Reading an antibody interface with a HicB family antitoxin

The starting design is an antibody Fv, made of a heavy domain (VH) and a light domain (VL), and the model cannot settle where it sits on its target. That target is a type II toxin-antitoxin system HicB family antitoxin from Eubacteriales, possibly just one domain of it. Every structure and outcome here is a model's prediction, plausible but untested by experiment.

Target sequence: MQELKVTVEIREENEWFVAVCEEYNLSVKGLTIEDALTELQRKLHEYLEDEQLSVNVSITFMIKMPV

Starting design: VH: QVQLQESGPGLVKPSETLSLTCTVSGGSSSGEYYYWGWIRQPPGKGLEWIGSIYQSGSTRYNPSLKSRVTISVDTSKNQFSLKMNSMTAADTAVYYCARGPIEYIDDDDDDPPPLKEYWGQGTLVTVSS VL: QSALTQPPSVSGAPGQRVAISCTGSSANIGRGPDVHWYQQLPRTAPKLLIYGNSRRASGVPDRFSGSQSGTSASLVITGLQPEDEADYFCQSFDFSLNRFVFGTGTKVTVL

A model of the two together, with the target as the first chain:
Amino acid sequence: MQELKVTVEIREENEWFVAVCEEYNLSVKGLTIEDALTELQRKLHEYLEDEQLSVNVSITFMIKMPV
Amino acid sequence: QVQLQESGPGLVKPSETLSLTCTVSGGSSSGEYYYWGWIRQPPGKGLEWIGSIYQSGSTRYNPSLKSRVTISVDTSKNQFSLKMNSMTAADTAVYYCARGPIEYIDDDDDDPPPLKEYWGQGTLVTVSS
Amino acid sequence: QSALTQPPSVSGAPGQRVAISCTGSSANIGRGPDVHWYQQLPRTAPKLLIYGNSRRASGVPDRFSGSQSGTSASLVITGLQPEDEADYFCQSFDFSLNRFVFGTGTKVTVL
């Protein structure tokens, strides 16, 4: 089990929330912040856990909100 | 339409610092998340990513170059720059600036927006004693 | 490890089909990261050709197609035309190393 701290900036765009993860060059939208983060977490698990040798990842988001 | 143009010296002496500027002109697209990058190509060889700077000011560098590379942005002038210290003959290449999108994940996969990416024309930098 | 592997060259006569492979690892091509393809005409900057593994950039003819399977991607040109003679590069993001990686490049020659 690897613990991974990921910085995520949350932005509100019209009717959507966008989770921007510059560290992994990804952005994801959702109708709520939770939806966006859930989908981002799913994608990061997809990319990182299937790296051979059954590596499991525990992700902690460090959330940044713009002013 | 976004346009990028590199500027800087075409000749650099060994051990000196390369300084390039990329000037961005044309319309912008708000609501998109993107990065500015520097890429180089030695004559007759492939492309090598040097580094990127994001809208937040965060930078990412190729680990093989990180100790001698600095990328910065001046949003008031619509410019971003590359400084590379300790140049050697192996650094002779065409240097490109580019704007690329942060990869956008959308579960509505029927009609994703077109990916927009822009490149400068490139500038040859020769390192010669 | 620092570059995606492509054949150095491929060739075909006008009208023929050519395919260009791009081989990487699970961290950069596997089941996750999208693969992009660039066309570089002589003495010009690379131009985006295919993005998201298989989607054609604006203005790219139907004869260009991309696909991805396992840790490899492929660019296929059908109905090869003289103007397709160029260098082609694949590109992805390697998120075990958190960096962009390019392929070694393939020269397409039209006979």

Residues are numbered sequentially along each chain, not by an antibody scheme. Each mutant is built from the running best, initially the starting design, and compared with it.

Mutant 1. The replacements VH S56R + VL S26W + VL S96Y put large side chains in place of three serines, none with a known contact. If adopted, would they be worth keeping for binding? Result: No, predicted binding declines, and they are dropped. The antibody still has no reliable placement, so contacts cannot explain the loss.

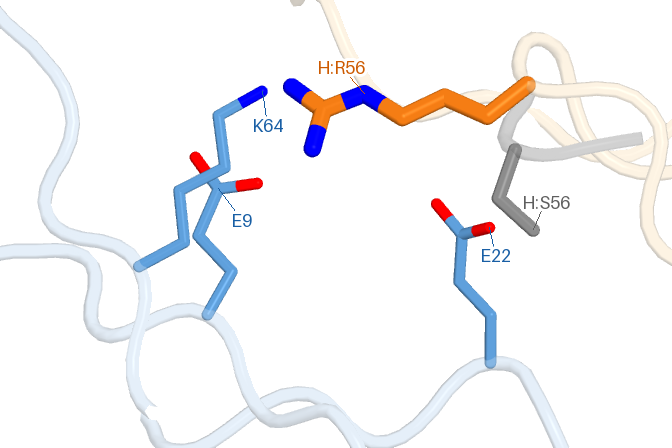
VH S56R near target E9, E22 and K64, with the old binder laid onto the new pose; in the close-ups, old side chains are gray, new ones orange and target residues blue. Only one of the repeated predictions is pictured each time, with dashes for its possible hydrogen bonds; only those that persist from model to model count as bonds in the text.

Mutant 2. VH S58N + VH I105F + VL P33N changes three loops whose partners are undefined. Should it be considered a gain-of-binding mutant? Result: No, modelled binding is about neutral, and the starting design stays. The two amides and the aromatic ring leave the placement unresolved.

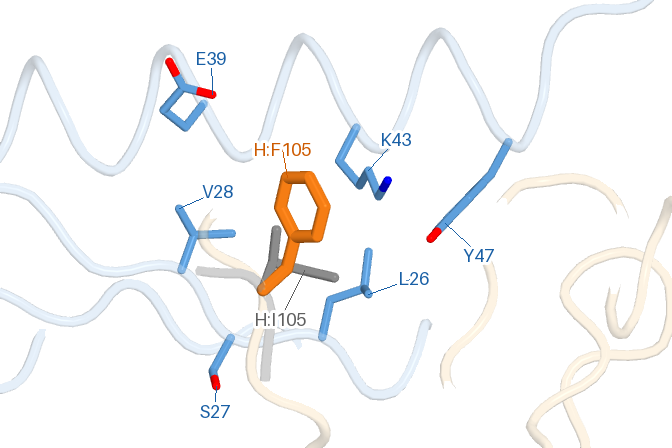
VH I105F with target L26, S27, V28, E39, K43 and Y47.

Mutant 3. VH R60E + VH P101Q + VL F95Y reverses a charge, removes a proline and adds a hydroxyl, again at positions without established contacts. True or false: it would outperform the running best. Result: False, it is predicted to underperform and is set aside. No dependable complex emerges to show why.

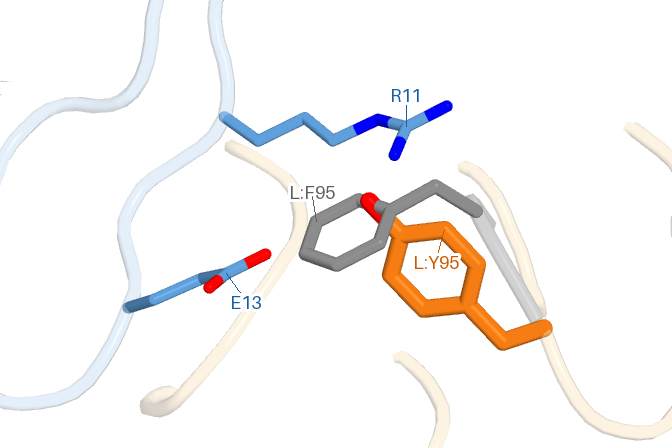
VL F95Y with target R11 and E13, the old binder laid onto the new pose.

Mutant 4. VH R60K swaps one positive side chain for another in CDR-H2, where the arginine has no assigned partner. Would it be worth keeping? Result: Not especially; computed binding hardly changes, so R60 stays. The lysine lies against target E23 and hydrogen-bonds to its backbone, but a visible contact need not bring an advantage.

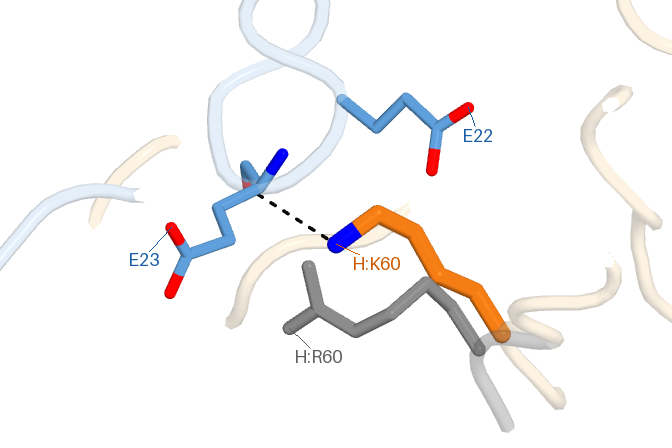
VH R60K with target E22 and E23.

Mutant 5. VL D34Y + VL F95L replaces an acid in CDR-L1 and a ring in CDR-L3, neither yet reliably placed against the target. Is this a gain-of-binding mutant? Result: Yes, it gains predicted binding and becomes the running best. VL L95 rests against target Y47, while VL Y34 finds no consistent partner. Leucine may fit the helix surface better, or losing a negative charge may suit this acidic target; the pair cannot separate these ideas.

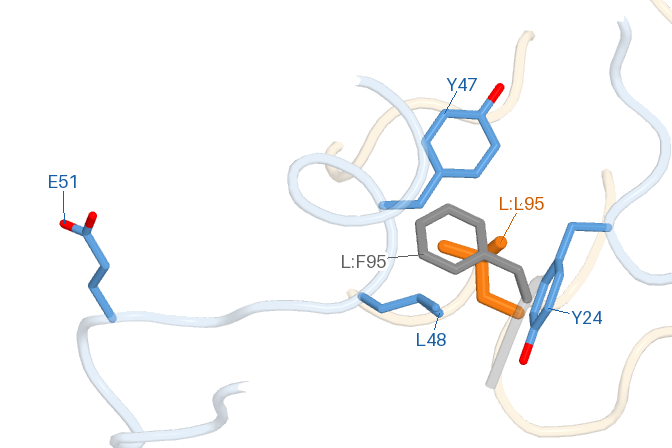
VL F95L with target Y24, Y47, L48 and E51.

Mutant 6. VL P33V replaces a CDR-L1 proline that only grazes target Y47. True or false: it would outperform the running best. Result: True, the model favors it, and it is carried forward. Valine sits against Y47, probably because its compact, branched side chain suits the space beside the ring. Elsewhere, VH Y33, I102 and Y104 gain hydrogen bonds to target E22, S27 and E39, respectively, although VH I105 loses its backbone pairing with target S27.

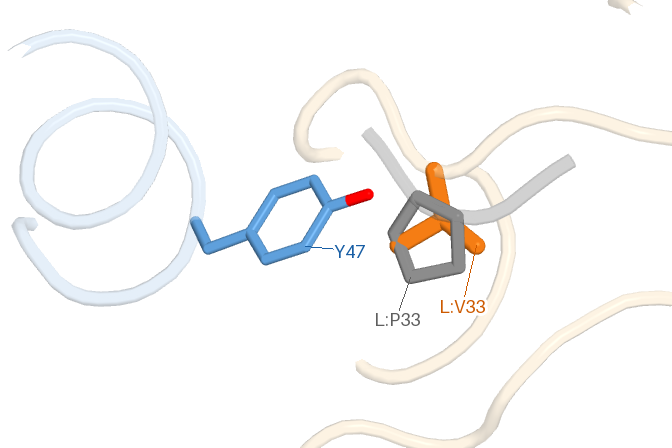
VL P33V with target Y47.

Mutant 7. Consider VH E103D + VL N98K + VL R99A. VH E103 just brushes target S27, VL N98 hydrogen-bonds to the backbone of target E23, and VL R99 has no lasting contact. Would these replacements be worth keeping? Result: Yes, predicted binding improves, and all three join the running best. VH D103 pairs backbone to backbone with target N25 and S27, and VH I105 recovers its pairing with S27, though VH I102 and Y104 lose their recent hydrogen bonds. VL K98 lies along target E23 and Y24, forming a salt bridge with E23, while VL A99 makes no steady contact. Better strand pairing and complementary charge are both plausible reasons, but no replacement is isolated.

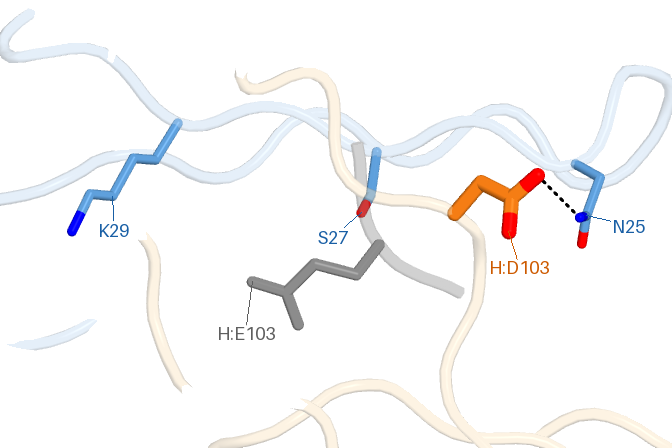
VH E103D with target N25, S27 and K29.

Mutant 8. VH D103W + VL V33Y + VL L95D alters the aspartate paired with target N25 and S27 and two aliphatic residues touching target Y47. Should it count as a gain-of-binding mutant? Result: No, it loses a great deal of predicted binding and is discarded. The model can no longer place the antibody reliably. Added bulk and a charge at a hydrophobic contact are possible causes.

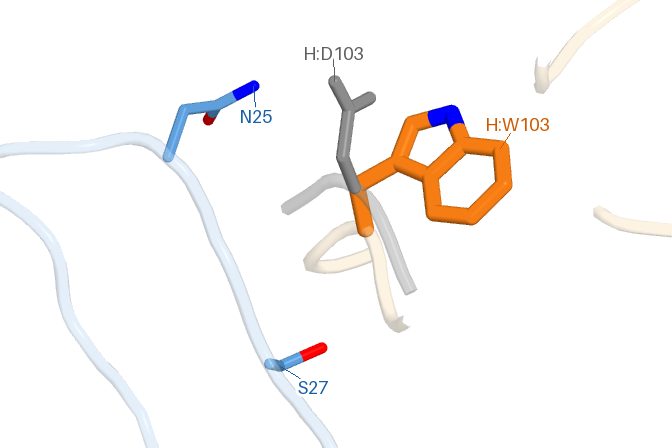
VH D103W with target N25 and S27, the mutant laid onto the earlier design's pose.

Mutant 9. VL V33Y alone enlarges the valine resting on target Y47. True or false: it would outperform the running best. Result: False, it is expected to fall far behind, so valine stays. The tyrosine touches target Y24, N25 and Y47 and hydrogen-bonds to the Y24 backbone. However, VH I102 loses contact with target N25 and L26, and VH D103 loses its backbone pairing with N25. The ring seems to gain its contacts by crowding CDR-H3, which could also account for much of the loss in mutant 8.

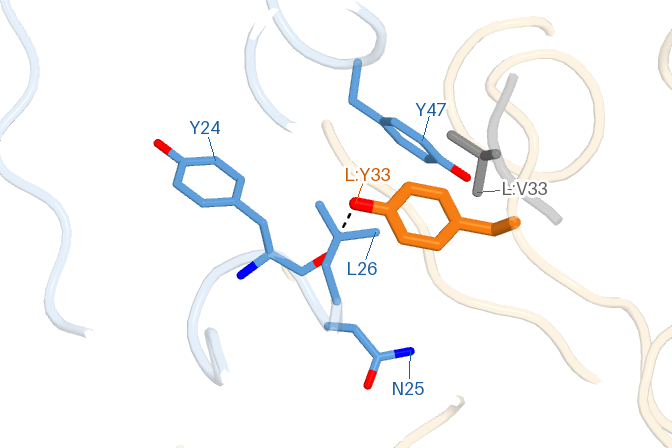
VL V33Y with target Y24, N25, L26 and Y47.

Mutant 10. Take VH Y54F + VH D108N + VL L95P. VH Y54 leans on target E22, VH D108 sits near the like charge of target E39, and VL L95 touches target Y47. Would the set be worth adopting? Result: Not especially; modelled binding is nearly unchanged, and the running best stands. VH F54 and VL P95 keep the old partners, and VH N108 turns a likely repulsion into a hydrogen bond with E39. Any benefit may be offset by VH Y33 and S58 losing their hydrogen bonds to E22.

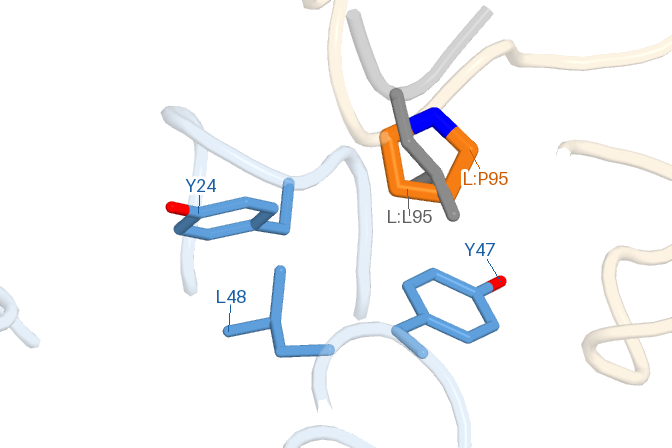
VL L95P with target Y24, Y47 and L48.

Mutant 11. Next is VH Y33I + VH D103Q + VL Y34E. VH Y33 covers target R11, V20 and E22 and hydrogen-bonds to E22; VH D103 pairs with target N25 and S27; VL Y34 now lies against target K43. Is this a gain-of-binding mutant? Result: No, it loses predicted binding and is not kept. VH I33 touches only target V18 and V20, and VL E34 forms no stable contact, despite its charge being opposite to that of K43. VH Q103 retains the backbone pairing and hydrogen-bonds to target Y47, so the missing tyrosines may matter more, though this is untested.

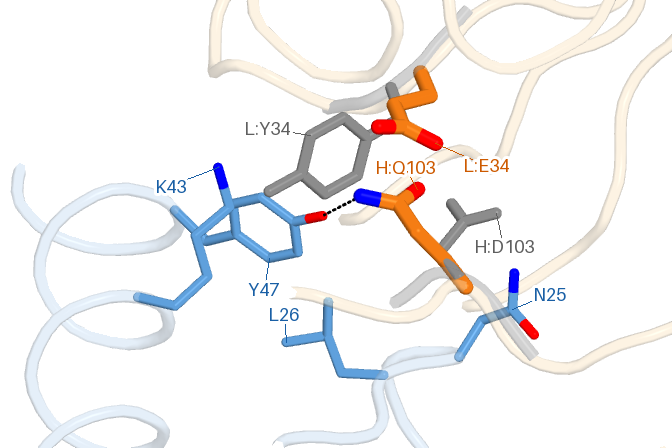
VH D103Q + VL Y34E with target N25, L26, K43 and Y47.

Mutant 12. VH S29I + VH D106T changes residues in CDR-H1 and CDR-H3 that have no persistent target contact. True or false: it would outperform the running best. Result: False, its computed binding is far weaker, and it is dropped. The antibody loses its defined placement. Direct contacts do not explain this; one or both original residues may support loop shape.

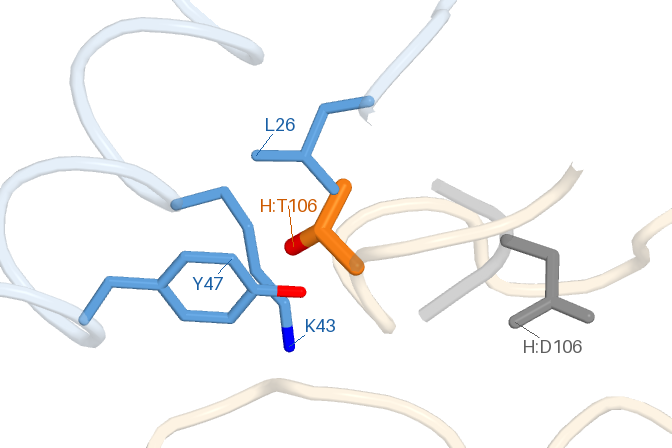
VH D106T with target L26, K43 and Y47, the mutant laid onto the earlier design's pose.

Mutant 13. VH G100I adds a branched side chain at the base of CDR-H3, where glycine makes no regular contact with the target. Would it be worth keeping? Result: Not especially; predicted binding stays about level, so glycine remains. Isoleucine also stays clear of the target. VH Y33 and S56 let go of target E22 while VH Y35 picks it up, which looks like an even trade.

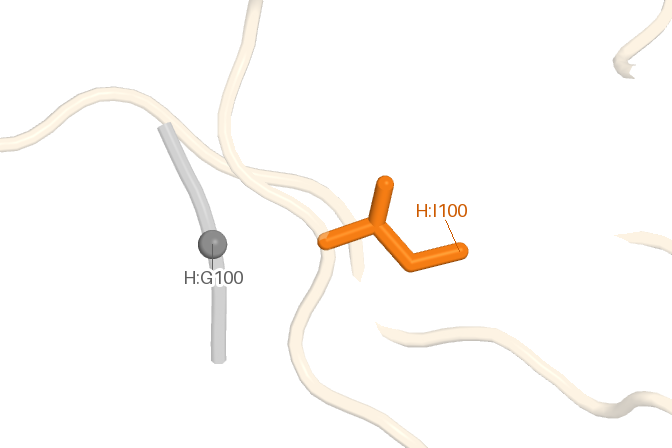
VH G100I, with no target residue close enough to be drawn.

Mutant 14. In VH D103N + VL F93L + VL L95V, the old aspartate pairs with target N25 and S27, the phenylalanine covers target Y24 and N25, and the leucine meets target Y47. Should this be considered a gain-of-binding mutant? Result: No, predicted binding falls sharply, and it is discarded. The antibody shifts: VH N103 hydrogen-bonds to target E39, VL L93 meets target L31, and VL V95 touches target E15, W16 and L31. These conservative-looking replacements together appear to loosen the contacts that position the antibody.

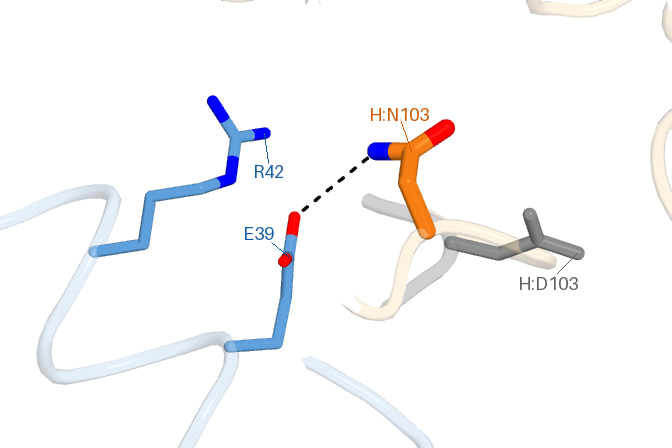
VH D103N with target E39 and R42, the old binder laid onto the new pose.

Mutant 15. Consider VH S58N + VL R31I + VL V33A. VH S58 hydrogen-bonds to target E22, and VL V33 touches target Y47. VL R31 forms a salt bridge with target D50, lies against Y47 and hydrogen-bonds to the backbones of target Y47 and E49. True or false: the mutant would outperform the running best. Result: False, it is predicted to do much worse and is not kept. VH N58 preserves the E22 bond, but VL I31 only contacts target E46, and VL A33 scarcely reaches Y47. A weakened grip on the end of the helix is the likely cause.

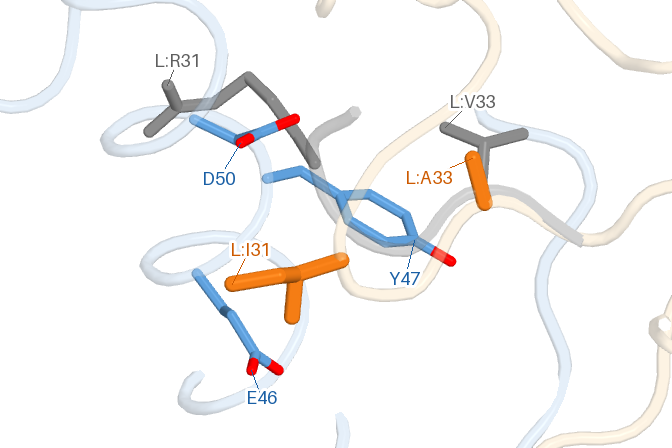
VL R31I + VL V33A with target E46, Y47 and D50, the old binder laid onto the new pose.

The overall best is mutant 7, which carries VH E103D + VL P33V + VL D34Y + VL F95L + VL N98K + VL R99A. Its predicted binding is far better than that of the starting design, with moderate confidence in the interface.

Final design: VH: QVQLQESGPGLVKPSETLSLTCTVSGGSSSGEYYYWGWIRQPPGKGLEWIGSIYQSGSTRYNPSLKSRVTISVDTSKNQFSLKMNSMTAADTAVYYCARGPIDYIDDDDDDPPPLKEYWGQGTLVTVSS VL: QSALTQPPSVSGAPGQRVAISCTGSSANIGRGVYVHWYQQLPRTAPKLLIYGNSRRASGVPDRFSGSQSGTSASLVITGLQPEDEADYFCQSFDLSLKAFVFGTGTKVTVL

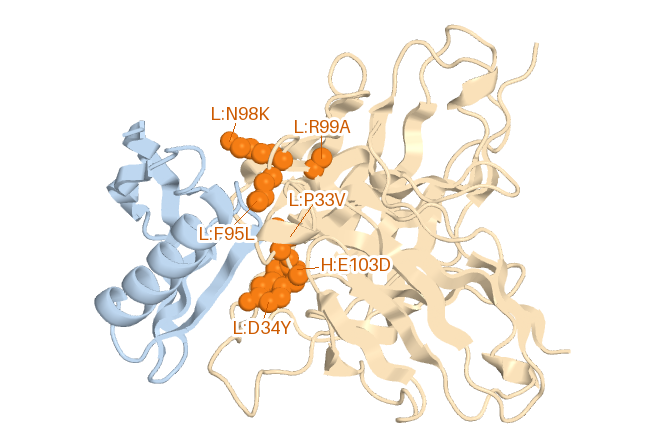
The whole final complex, with the target pale blue, the binder pale orange and side chains that differ from the start shown as orange spheres.

What does this target want from a binder? The predictions favor a CDR-H3 that pairs with the target strand at N25 to S27, using aspartate at VH 103 and hydrophobic side chains at VH 102, 104 and 105. VH I105 also reaches target L40 and K43 on the helix. Around target Y47, they favor modest nonpolar side chains: leucine at VL 95 and, on the clearest evidence, valine at VL 33.

The modelled edges of the interface are more polar. VH Y33, S56 and S58 hydrogen-bond to target E22, while positive VL K98 and R31 meet target E23 and D50. Aromatic VL F93 covers target Y24 and N25, and VL Y34 lies against target K43. Support for these choices comes from contacts and combined replacements, so their individual worth is uncertain.

The predictions argue against a bulky ring at VL 33, against stripping VL 31 and 33 of their reach toward the helix end, and against changing VH S29 and D106 together, even though neither steadily touches the target. Extra contacts are not expected to help if they disturb the central strand pairing.